# Tuning a minibinder against a CER1-like C-terminal domain

The surface this binder covers combines an exposed strand edge, a hydrophobic patch beside it, and a helix face where small residues lie next to an arginine. It belongs to a very-long-chain aldehyde decarbonylase CER1-like C-terminal domain-containing protein from Poales, and the sequence used may be a single domain of that protein.

Target sequence: MLLSSEVEWKAQLVMSLTLHLVVQAKQLNRNGELFTQKYPKLRVRLVDGSGLATAVVLKSIPSGTKEVLLSGSISKVASATAIALCEKGVQVIMNQKNEYDMLKSRLPDSTAVYLKFSNSDIPQVWIGDNIDDKQQQKAPKGTTFITTSQFPIKKIRKDCTYLSTPAMKIPQTLQNVHACENWLPRRVMSAWRIAGILHALEGWDMHECGDDMMDIEKTWSAAIKYGFVPLMKG

Starting minibinder, 81 residues: MKLEDVKKVTLDAKPDEFVLKIQNLLESQGFKGVVVLFENPDHPYSSMVLIKKNGKIKLLADYIVDEKEEKVTLDVTKVKQ

The predicted pose of the binder on its target:
């Protein structure tokens, strides 16, 4: 039937076009990199907030932690956190081979020795984006989950600890800034938004987008300088 | 219309040019800015523009990009320092 074949062909075309549009949206949204390529003389600064978000995650890891598991999606913040931990001599265990290979190839040999691929080693501290139910079921009782996402883990276990999404308390001197994320307490702001404020106050002459990240210690120091308060002792 | 006097501004902007449209709006009124981009593959829009004049942050605008209608809307708030 010509009508039946035409409907099937159109359905395949719609599916193909939908996949193509998703790929194009990611390219346009590659942490702002496409804007700086298209407009190399752009004067407004683009800020993805990755440096401060990484700083906040690092400060939230319990003192004395010797190893962590990096699970879920590997974002810019998750990658930067893992690299910083390796540089401090903390063992980073990854359970996704492709992500492990890619991250390991970006490290000097002296740092890469702290990065390990394993499906059987299960540390008590887990870091990452979008750690789903299946991954969480593998974790021992008492595991601490630290998300590198701006969004909280949706389903949680009562026998585990889940830290806040990366965020800080805003100083009282910052007035008329209301409405933070719905999952954060009043006057607690995501690290990504705070980073924008810090870039503006400091006047840093860079885009923080694509592969470019503000120095982690520099952005942390700026947050403390302007009175932003850590949510927990790290 | 002055940004200091409005709560909302809507600009015609394609998804690949909205940052330039924001820049042009700000510069037309003597402002400078920092555009915050949130990294989320499912929600590619950022929510904040920090608007500076004379070295101080004067305005904060949350923005929403509507890719279908090719518009960017800024919700403007005055900031006290």
């Amino acid at each position: 039937m010509l009508l039946s074949s035409e409907v099937e062909w159109k359905a395949q075309l719609v599916m193909s076009l939908t996949l193509h549009l998703v790929v194009q949206a990611k390219q346009l949204n590659r942490n702002g990199e496409l804007f700086t390529q298209k407009y190399p003389k752009l004067r407004v600064r683009l800020v993805d907030g990755s440096g401060l978000a990484t700083a906040v995650v690092l400060k939230s890891i319990p003192s004395g932690t010797k190893e962590v598991l990096l699970s879920g999606s590997i974002s810019k913040v998750a990658s930067a956190t893992a690299i910083a931990l390796c540089e401090k001599g903390v063992q980073v265990i990854m359970n996704q081979k492709n992500e492990y290979d890619m991250l390991k190839s970006r490290l000097p040999d002296s740092t890469a020795v702290y990065l390990k691929f394993s499906n059987s080693d299960i540390p008590q501290v887990w870091i990452g984006d979008n750690i789903d139910d299946k991954q969480q079921q593998k974790a021992p009782k008492g595991t601490t989950f630290i998300t590198t996402s701006q969004f909280p883990i949706k389903k949680i276990r009562k026998d585990c600890t889940y830290l806040s999404t990366p965020a800080m308390k805003i100083p009282q001197t910052l007035q008329n800034v209301h409405a933070c994320e719905n999952w954060l307490p009043r006057r607690v702001m995501s690290a990504w938004r705070i980073a924008g404020i810090l870039h503006a106050l400091e006047g840093w002459d860079m885009h923080e987008c694509g592969d470019d990240m503000m120095d982690i210690e520099k952005t942390w120091s700026a947050a403390i300088k302007y009175g932003f308060v850590p949510l927990m002792k790290g | 219309m002055k940004l200091e006097d409005v709560k909302k501004v809507t600009l015609d902007a394609k998804p690949d040019e909205f940052v330039l449209k924001i820049q042009n709006l700000l510069e037309s009124q003597g402002f400078k800015g920092v555009v915050v981009l949130f990294e989320n593959p499912d929600h590619p829009y950022s929510s904040m523009v920090l608007i500076k004049k004379n070295g101080k942050i004067k305005l904060l605008a949350d923005y929403i990009v509507d890719e279908k209608e090719e518009k960017v809307t800024l919700d403007v708030t005055k900031v006290k320092q």

The binder's second strand pairs with the target's strand at Arg45 and Val47. Its first helix covers target Phe35, Tyr39 and Leu42, while its sheet lies across the target helix that carries Arg193, Gly196, Ile197 and Ala200.

All structures and binding effects here are computed, not measured. Each step makes one swap in the current lead, the best design so far, beginning with the starting minibinder.

## Step 1: p.Gln23Val

Gln23, in the binder's first helix, rests against target Arg43 and Val44 and hydrogen-bonds to their backbone. In the prediction, the p.Gln23Val variant looks like a far worse binder than the current lead.

Valine touches target Leu42 and Val44, but the binder shifts, and its Asp16 and Phe18 lose their contacts. The glutamine's hydrogen bonds, which a valine side chain cannot make, probably hold this helix in place. Gln23 stays.

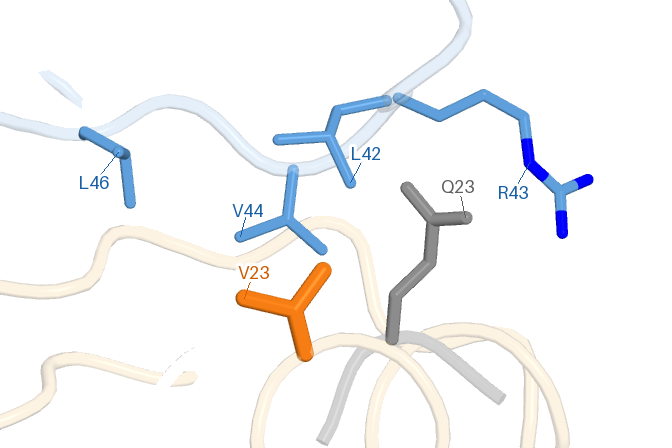
The p.Gln23Val swap, with the old side chain in gray, the new one in orange, and target Leu42, Arg43, Val44 and Leu46 in blue. Each close-up shows one of several predicted models, with close polar atoms joined by dashes; the text follows the consensus of the predictions, so the two can differ.

## Step 2: p.Leu37Met

Leu37, in the binder's second strand, pairs backbone to backbone with target Val47. Swapped into the current lead, p.Leu37Met is predicted to leave binding about the same.

Methionine keeps the pairing and also reaches target Asn31, Gly32 and Phe35. The added contact brings no evident benefit, perhaps because the backbone does the main work here. The swap is not kept.

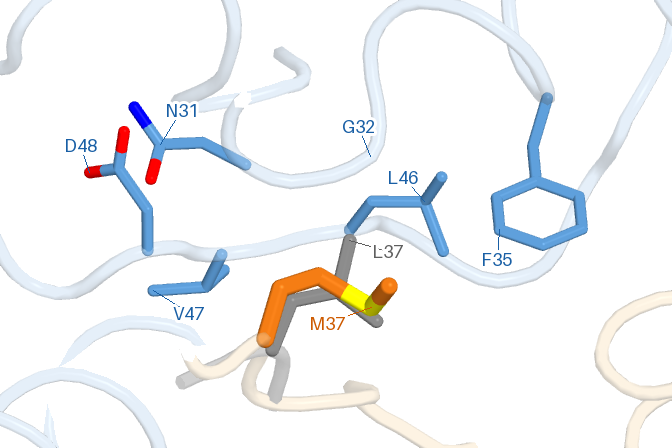
The p.Leu37Met swap beside target Asn31, Gly32, Phe35 and Val47.

## Step 3: p.Phe18His

Phe18, in the binder's first helix, leans on target Phe35. The modelled binding of p.Phe18His vs. the current lead: roughly equivalent.

Histidine meets the same target residue, suggesting that a smaller, more polar ring can serve here. The lead retains phenylalanine.

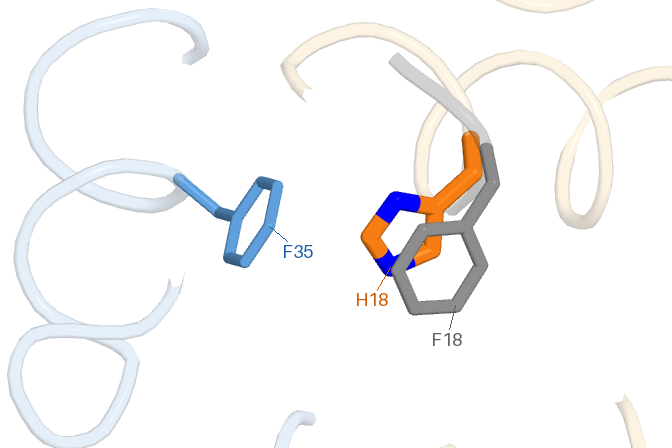
The p.Phe18His swap next to target Phe35.

## Step 4: p.Phe38Glu

Phe38, in the loop after the binder's second strand, lies against target Gln150, Trp192 and Arg193. Variant p.Phe38Glu, assessed against the target, shows a predicted gain in affinity and becomes the current lead.

Glutamate stays against target Arg193 and forms a salt bridge with it, while binder Tyr45 picks up target Asn29. The charge pairing plausibly outweighs both the lost aromatic contact and the nearness of the target's negatively charged Glu181.

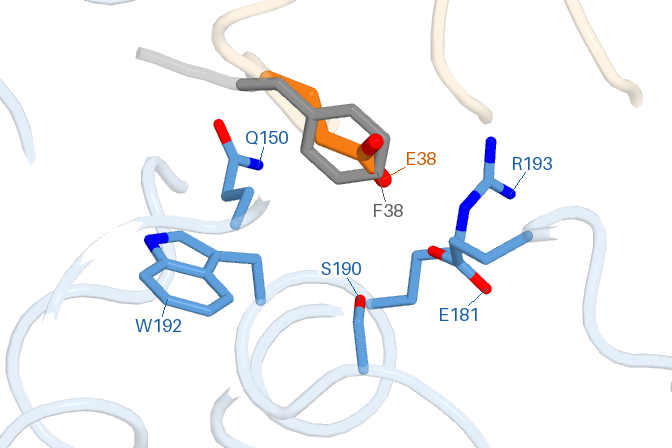
The p.Phe38Glu swap among target Gln150, Glu181, Trp192 and Arg193.

## Step 5: p.Glu39Ala

In the same binder loop, Glu39 touches target Phe151 and hydrogen-bonds through its own backbone to target Gln150. With p.Glu39Ala on the binder, computed binding is essentially flat against the current lead.

Alanine gives up the Phe151 contact but keeps the backbone bond, so the glutamate side chain seems to contribute little. The lead is unchanged.

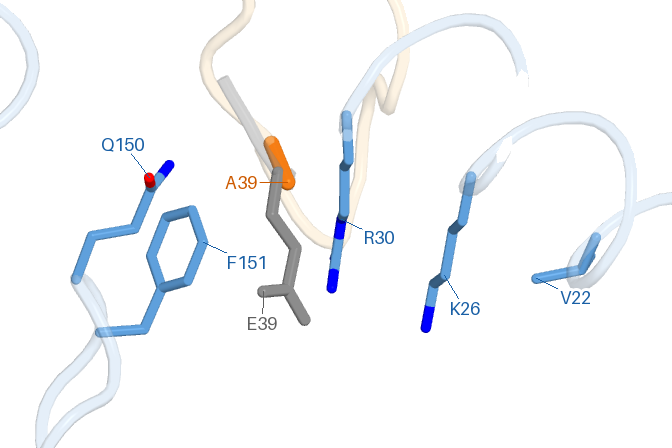
The p.Glu39Ala swap near target Arg30, Gln150 and Phe151.

## Step 6: p.Glu17Tyr

Glu17, in the loop before the binder's first helix, only grazes target Phe35 and Tyr39. Per the model, p.Glu17Tyr impairs recognition of the target.

The new ring settles against target Tyr39, so the contacts do not explain the loss. Touching more of the target does not guarantee a better design, and Glu17 remains.

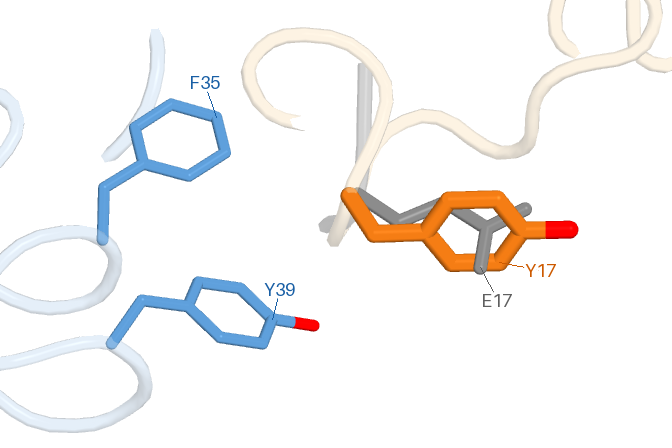
The p.Glu17Tyr swap beside target Phe35 and Tyr39.

## Step 7: p.Leu50Val

Leu50, in the binder's third strand, sits over Gly196, Ile197 and Ala200 of the target helix. The p.Leu50Val variant looks like a better binder than the current lead in the prediction, and Val50 is carried forward with Glu38.

Valine covers the same residues. Elsewhere, binder Val19, Glu38 and Val79 gain contact with target Tyr39, Trp192 and Leu174, respectively. A shorter side chain that is well suited to strands may let the sheet settle closer to this flat stretch of helix.

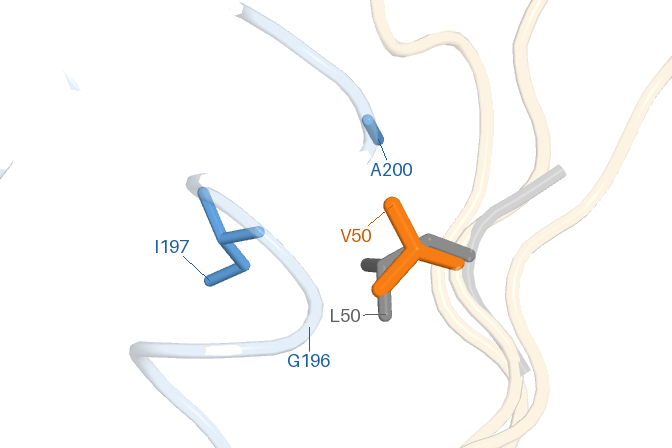
The p.Leu50Val swap over target Gly196, Ile197 and Ala200.

## Step 8: p.Gln23Leu

Binder Gln23 still hydrogen-bonds to the backbone of target Arg43 and Val44. Swapped into the current lead, p.Gln23Leu severely impairs predicted binding.

Leucine contacts target Phe35, Leu42 and Val44, yet the binder moves and its Asp16 and Phe18 again lose their partners. Leucine is closer to glutamine in size than valine is, so their shared result points to the missing amide. The swap is dropped.

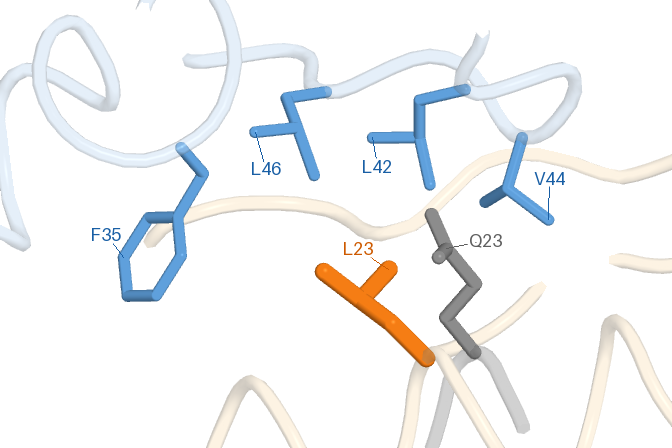
The p.Gln23Leu swap near target Phe35, Leu42, Val44 and Leu46, with the old binder superimposed on the new pose.

## Step 9: p.Met48Gln

Met48, in the binder's third strand, lies along target Arg193 and Ile197. Set against the current lead, p.Met48Gln is expected to bind about equally well.

Glutamine keeps the Arg193 contact and loses Ile197. A polar side chain of similar length appears acceptable beside the arginine, but the lead keeps methionine.

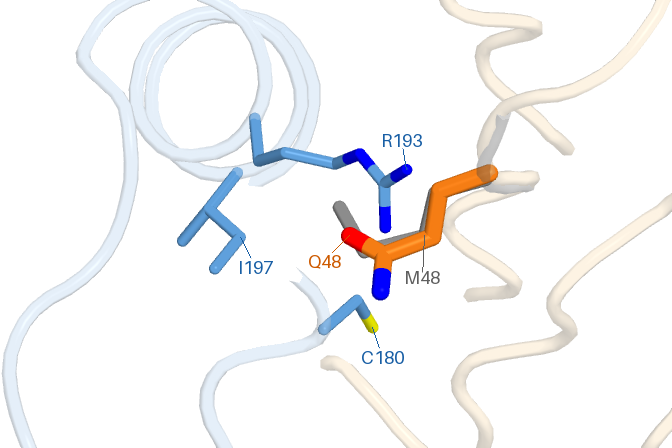
The p.Met48Gln swap beside target Cys180, Arg193 and Ile197.

## Step 10: p.Val34Ile

Val34, in the binder's second strand, nestles among target Val47, Gly196, His199 and Ala200. Variant p.Val34Ile shows no real change in computed affinity.

Isoleucine meets the same residues, and binder Tyr45 gains a hydrogen bond to the backbone of target Ala25. The site seems to accommodate an extra carbon without rewarding it, and valine stays.

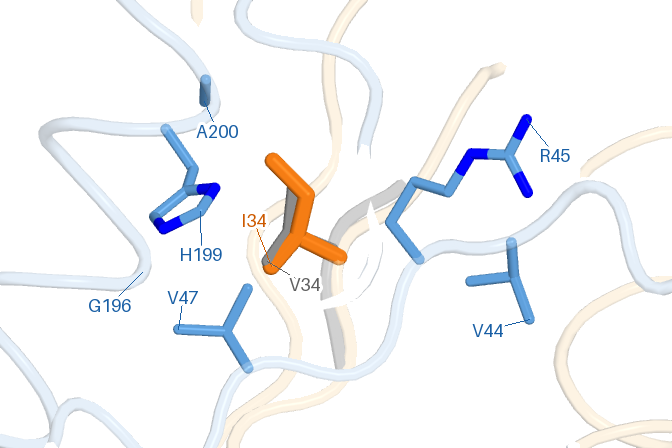
The p.Val34Ile swap among target Val47, Gly196, His199 and Ala200.

## Step 11: p.Asp62Glu

Asp62, in the binder's fourth strand, forms a salt bridge with target Arg193. With p.Asp62Glu on the binder, predicted binding is about level with the current lead.

Glutamate preserves the bridge and also touches target Cys180. Charge probably matters more than reach here, since an arginine partner is flexible. Aspartate is retained.

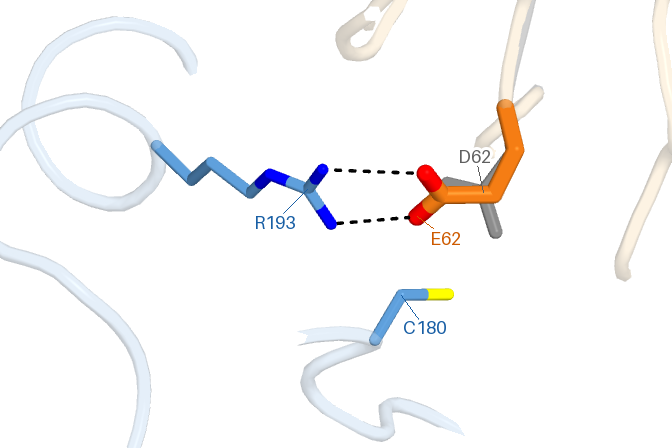
The p.Asp62Glu swap near target Cys180 and Arg193.

## Step 12: p.Glu39Gln

Binder Glu39 now engages the target only through a hydrogen bond from its backbone to Gln150. Per the model, p.Glu39Gln leaves recognition of the target much as it was.

Glutamine instead bonds to the backbone of target Asp48 and touches target Trp192, while binder Glu38 loses its hydrogen bond to target Gln150 and its packing against Trp192 and Arg193. These gains and losses may cancel. The lead stays as it is.

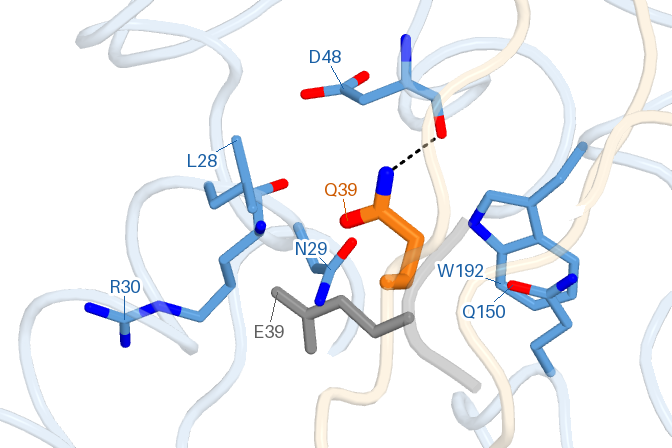
The p.Glu39Gln swap near target Asp48, Gln150 and Trp192.

## Step 13: p.Val36Asp

Val36, midway along the binder's second strand, presses against target Arg193. As modelled, the p.Val36Asp variant looks like a far worse binder than the current lead.

Aspartate hardly reaches target Val47, Trp192, Arg193 and Gly196, makes no salt bridge, and the binder shifts. A charge in this enclosed spot probably sheds water without compensation, and aspartate also suits strands poorly. Val36 stays.

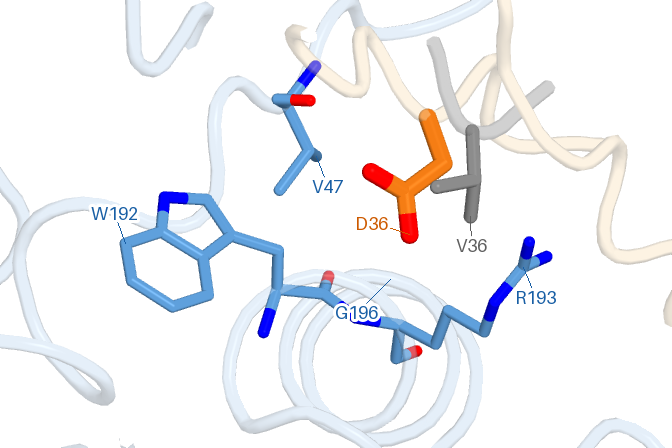
The p.Val36Asp swap among target Val47, Trp192, Arg193 and Gly196.

## Step 14: p.Val50Tyr

Binder Val50 covers target Gly196, Ile197 and Ala200. Swapped into the current lead, p.Val50Tyr is predicted to weaken binding sharply.

Tyrosine extends to target Arg193 and hydrogen-bonds to its backbone, but leaves Ala200. Binder Val19, Glu38 and Lys52 also lose contacts. The bulky ring likely props the surfaces apart, in keeping with valine's advantage over leucine. Valine is kept.

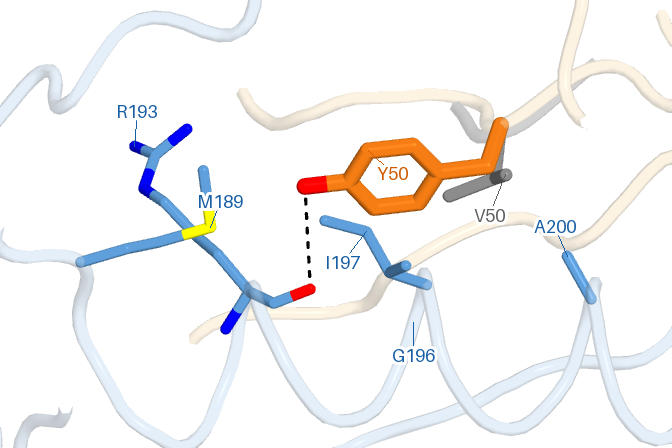
The p.Val50Tyr swap over target Arg193, Gly196, Ile197 and Ala200.

## Step 15: p.Lys52Tyr

Lys52, in the binder's third strand, touches target Ala200 and hydrogen-bonds to its backbone. The computed binding of p.Lys52Tyr vs. the current lead: about equivalent.

Tyrosine rests on Ala200 without the hydrogen bond, which suggests that this bond is dispensable. The swap is not adopted.

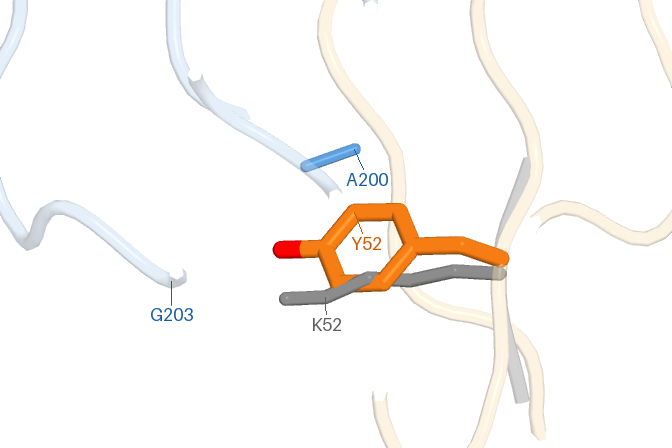
The p.Lys52Tyr swap beside target Ala200 and Gly203.

## Step 16: p.Ser47Trp

Ser47, in the binder's third strand, only brushes target Arg193 in the current lead. Variant p.Ser47Trp, assessed against the target, shows a predicted loss in affinity.

Tryptophan reaches target Asn29, binder Gln81 gains target Leu174, and binder Ile57 parts from target Ile197. Making room for the large ring may disturb how the sheet sits. The swap is set aside.

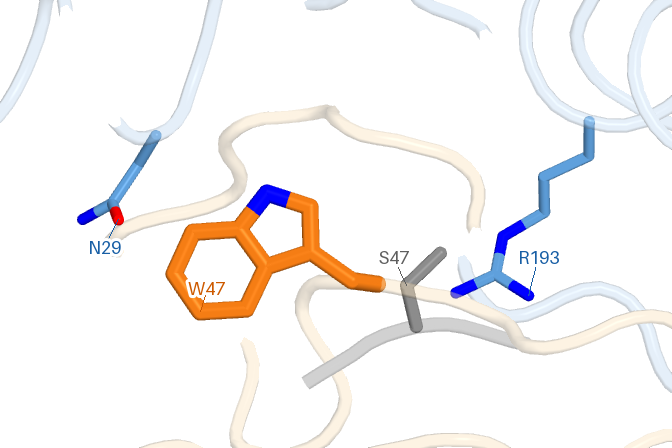
The p.Ser47Trp swap near target Asn29 and Arg193.

## Step 17: p.Val36Ser

Binder Val36 lies against target Arg193, flanked by residues that pair with the target's strand. With p.Val36Ser on the binder, predicted binding falls far below that of the current lead.

The variant cannot be placed reliably on the target, so there are no new contacts to interpret. Because uncharged serine fares badly as aspartate does, the position probably needs valine's hydrophobicity, its preference for strands, or both. The lead is unchanged.

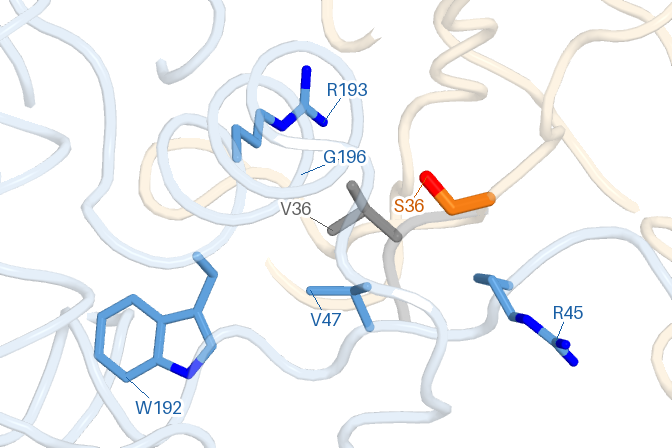
The p.Val36Ser variant superimposed on the earlier design's pose, near target Val47, Trp192, Arg193 and Gly196.

## Step 18: p.Ser47Gly

Binder Ser47 makes only marginal contact with target Arg193. Per the model, p.Ser47Gly enhances recognition of the target, and the variant becomes the current lead.

Glycine also scarcely meets Arg193, and binder Glu38 loses its contact with target Trp192, so the contacts do not account for the gain. Given the tryptophan result, less bulk or a freer backbone may help the neighbouring loop fit.

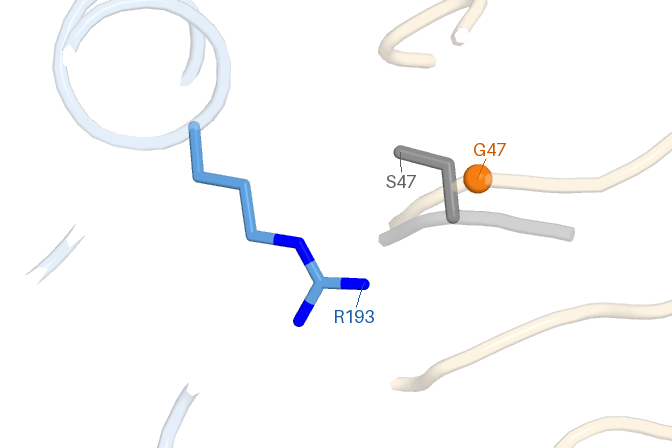
The p.Ser47Gly swap next to target Arg193.

## The best design

The best design combines p.Phe38Glu + p.Ser47Gly + p.Leu50Val. It is predicted to bind far better than the starting minibinder, and its interface is modelled with confidence.

Final sequence: MKLEDVKKVTLDAKPDEFVLKIQNLLESQGFKGVVVLEENPDHPYSGMVVIKKNGKIKLLADYIVDEKEEKVTLDVTKVKQ

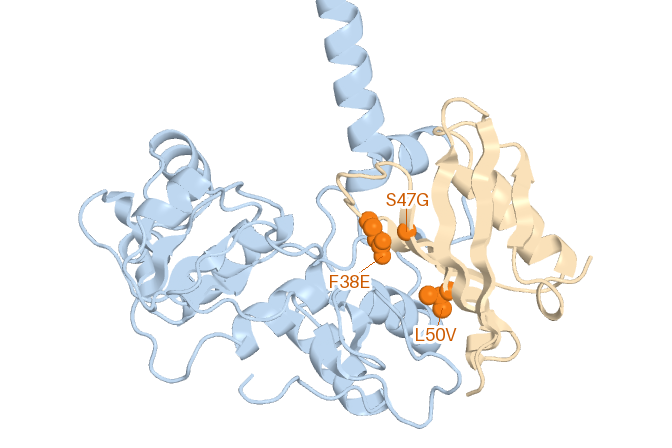
The whole final complex, with the target in pale blue, the binder in pale orange, and side chains that differ from the start as orange spheres.

## What this target wants from a binder

The predictions favor a binder that pairs with target Arg45 and Val47 through the backbone of its residues 33, 35 and 37, with a hydrophobic, strand-friendly valine at 36. In the binder's first helix, they favor Gln23 bonding to the backbone of target Arg43 and Val44, while binder Phe18, Val19 and Leu20 cover the hydrophobic patch.

Facing the target helix, the preferred binder residues are a compact valine at 50, glycine at 47, and acidic side chains at 38 and 62 that pair with target Arg193. Binder positions 18, 34, 37, 39, 48 and 52 tolerate the swaps tried without predicted benefit, and either acid serves at 62.

The predictions argue against hydrophobic replacements at binder position 23, polar or charged ones at 36, and large aromatic rings at 17, 47 and 50.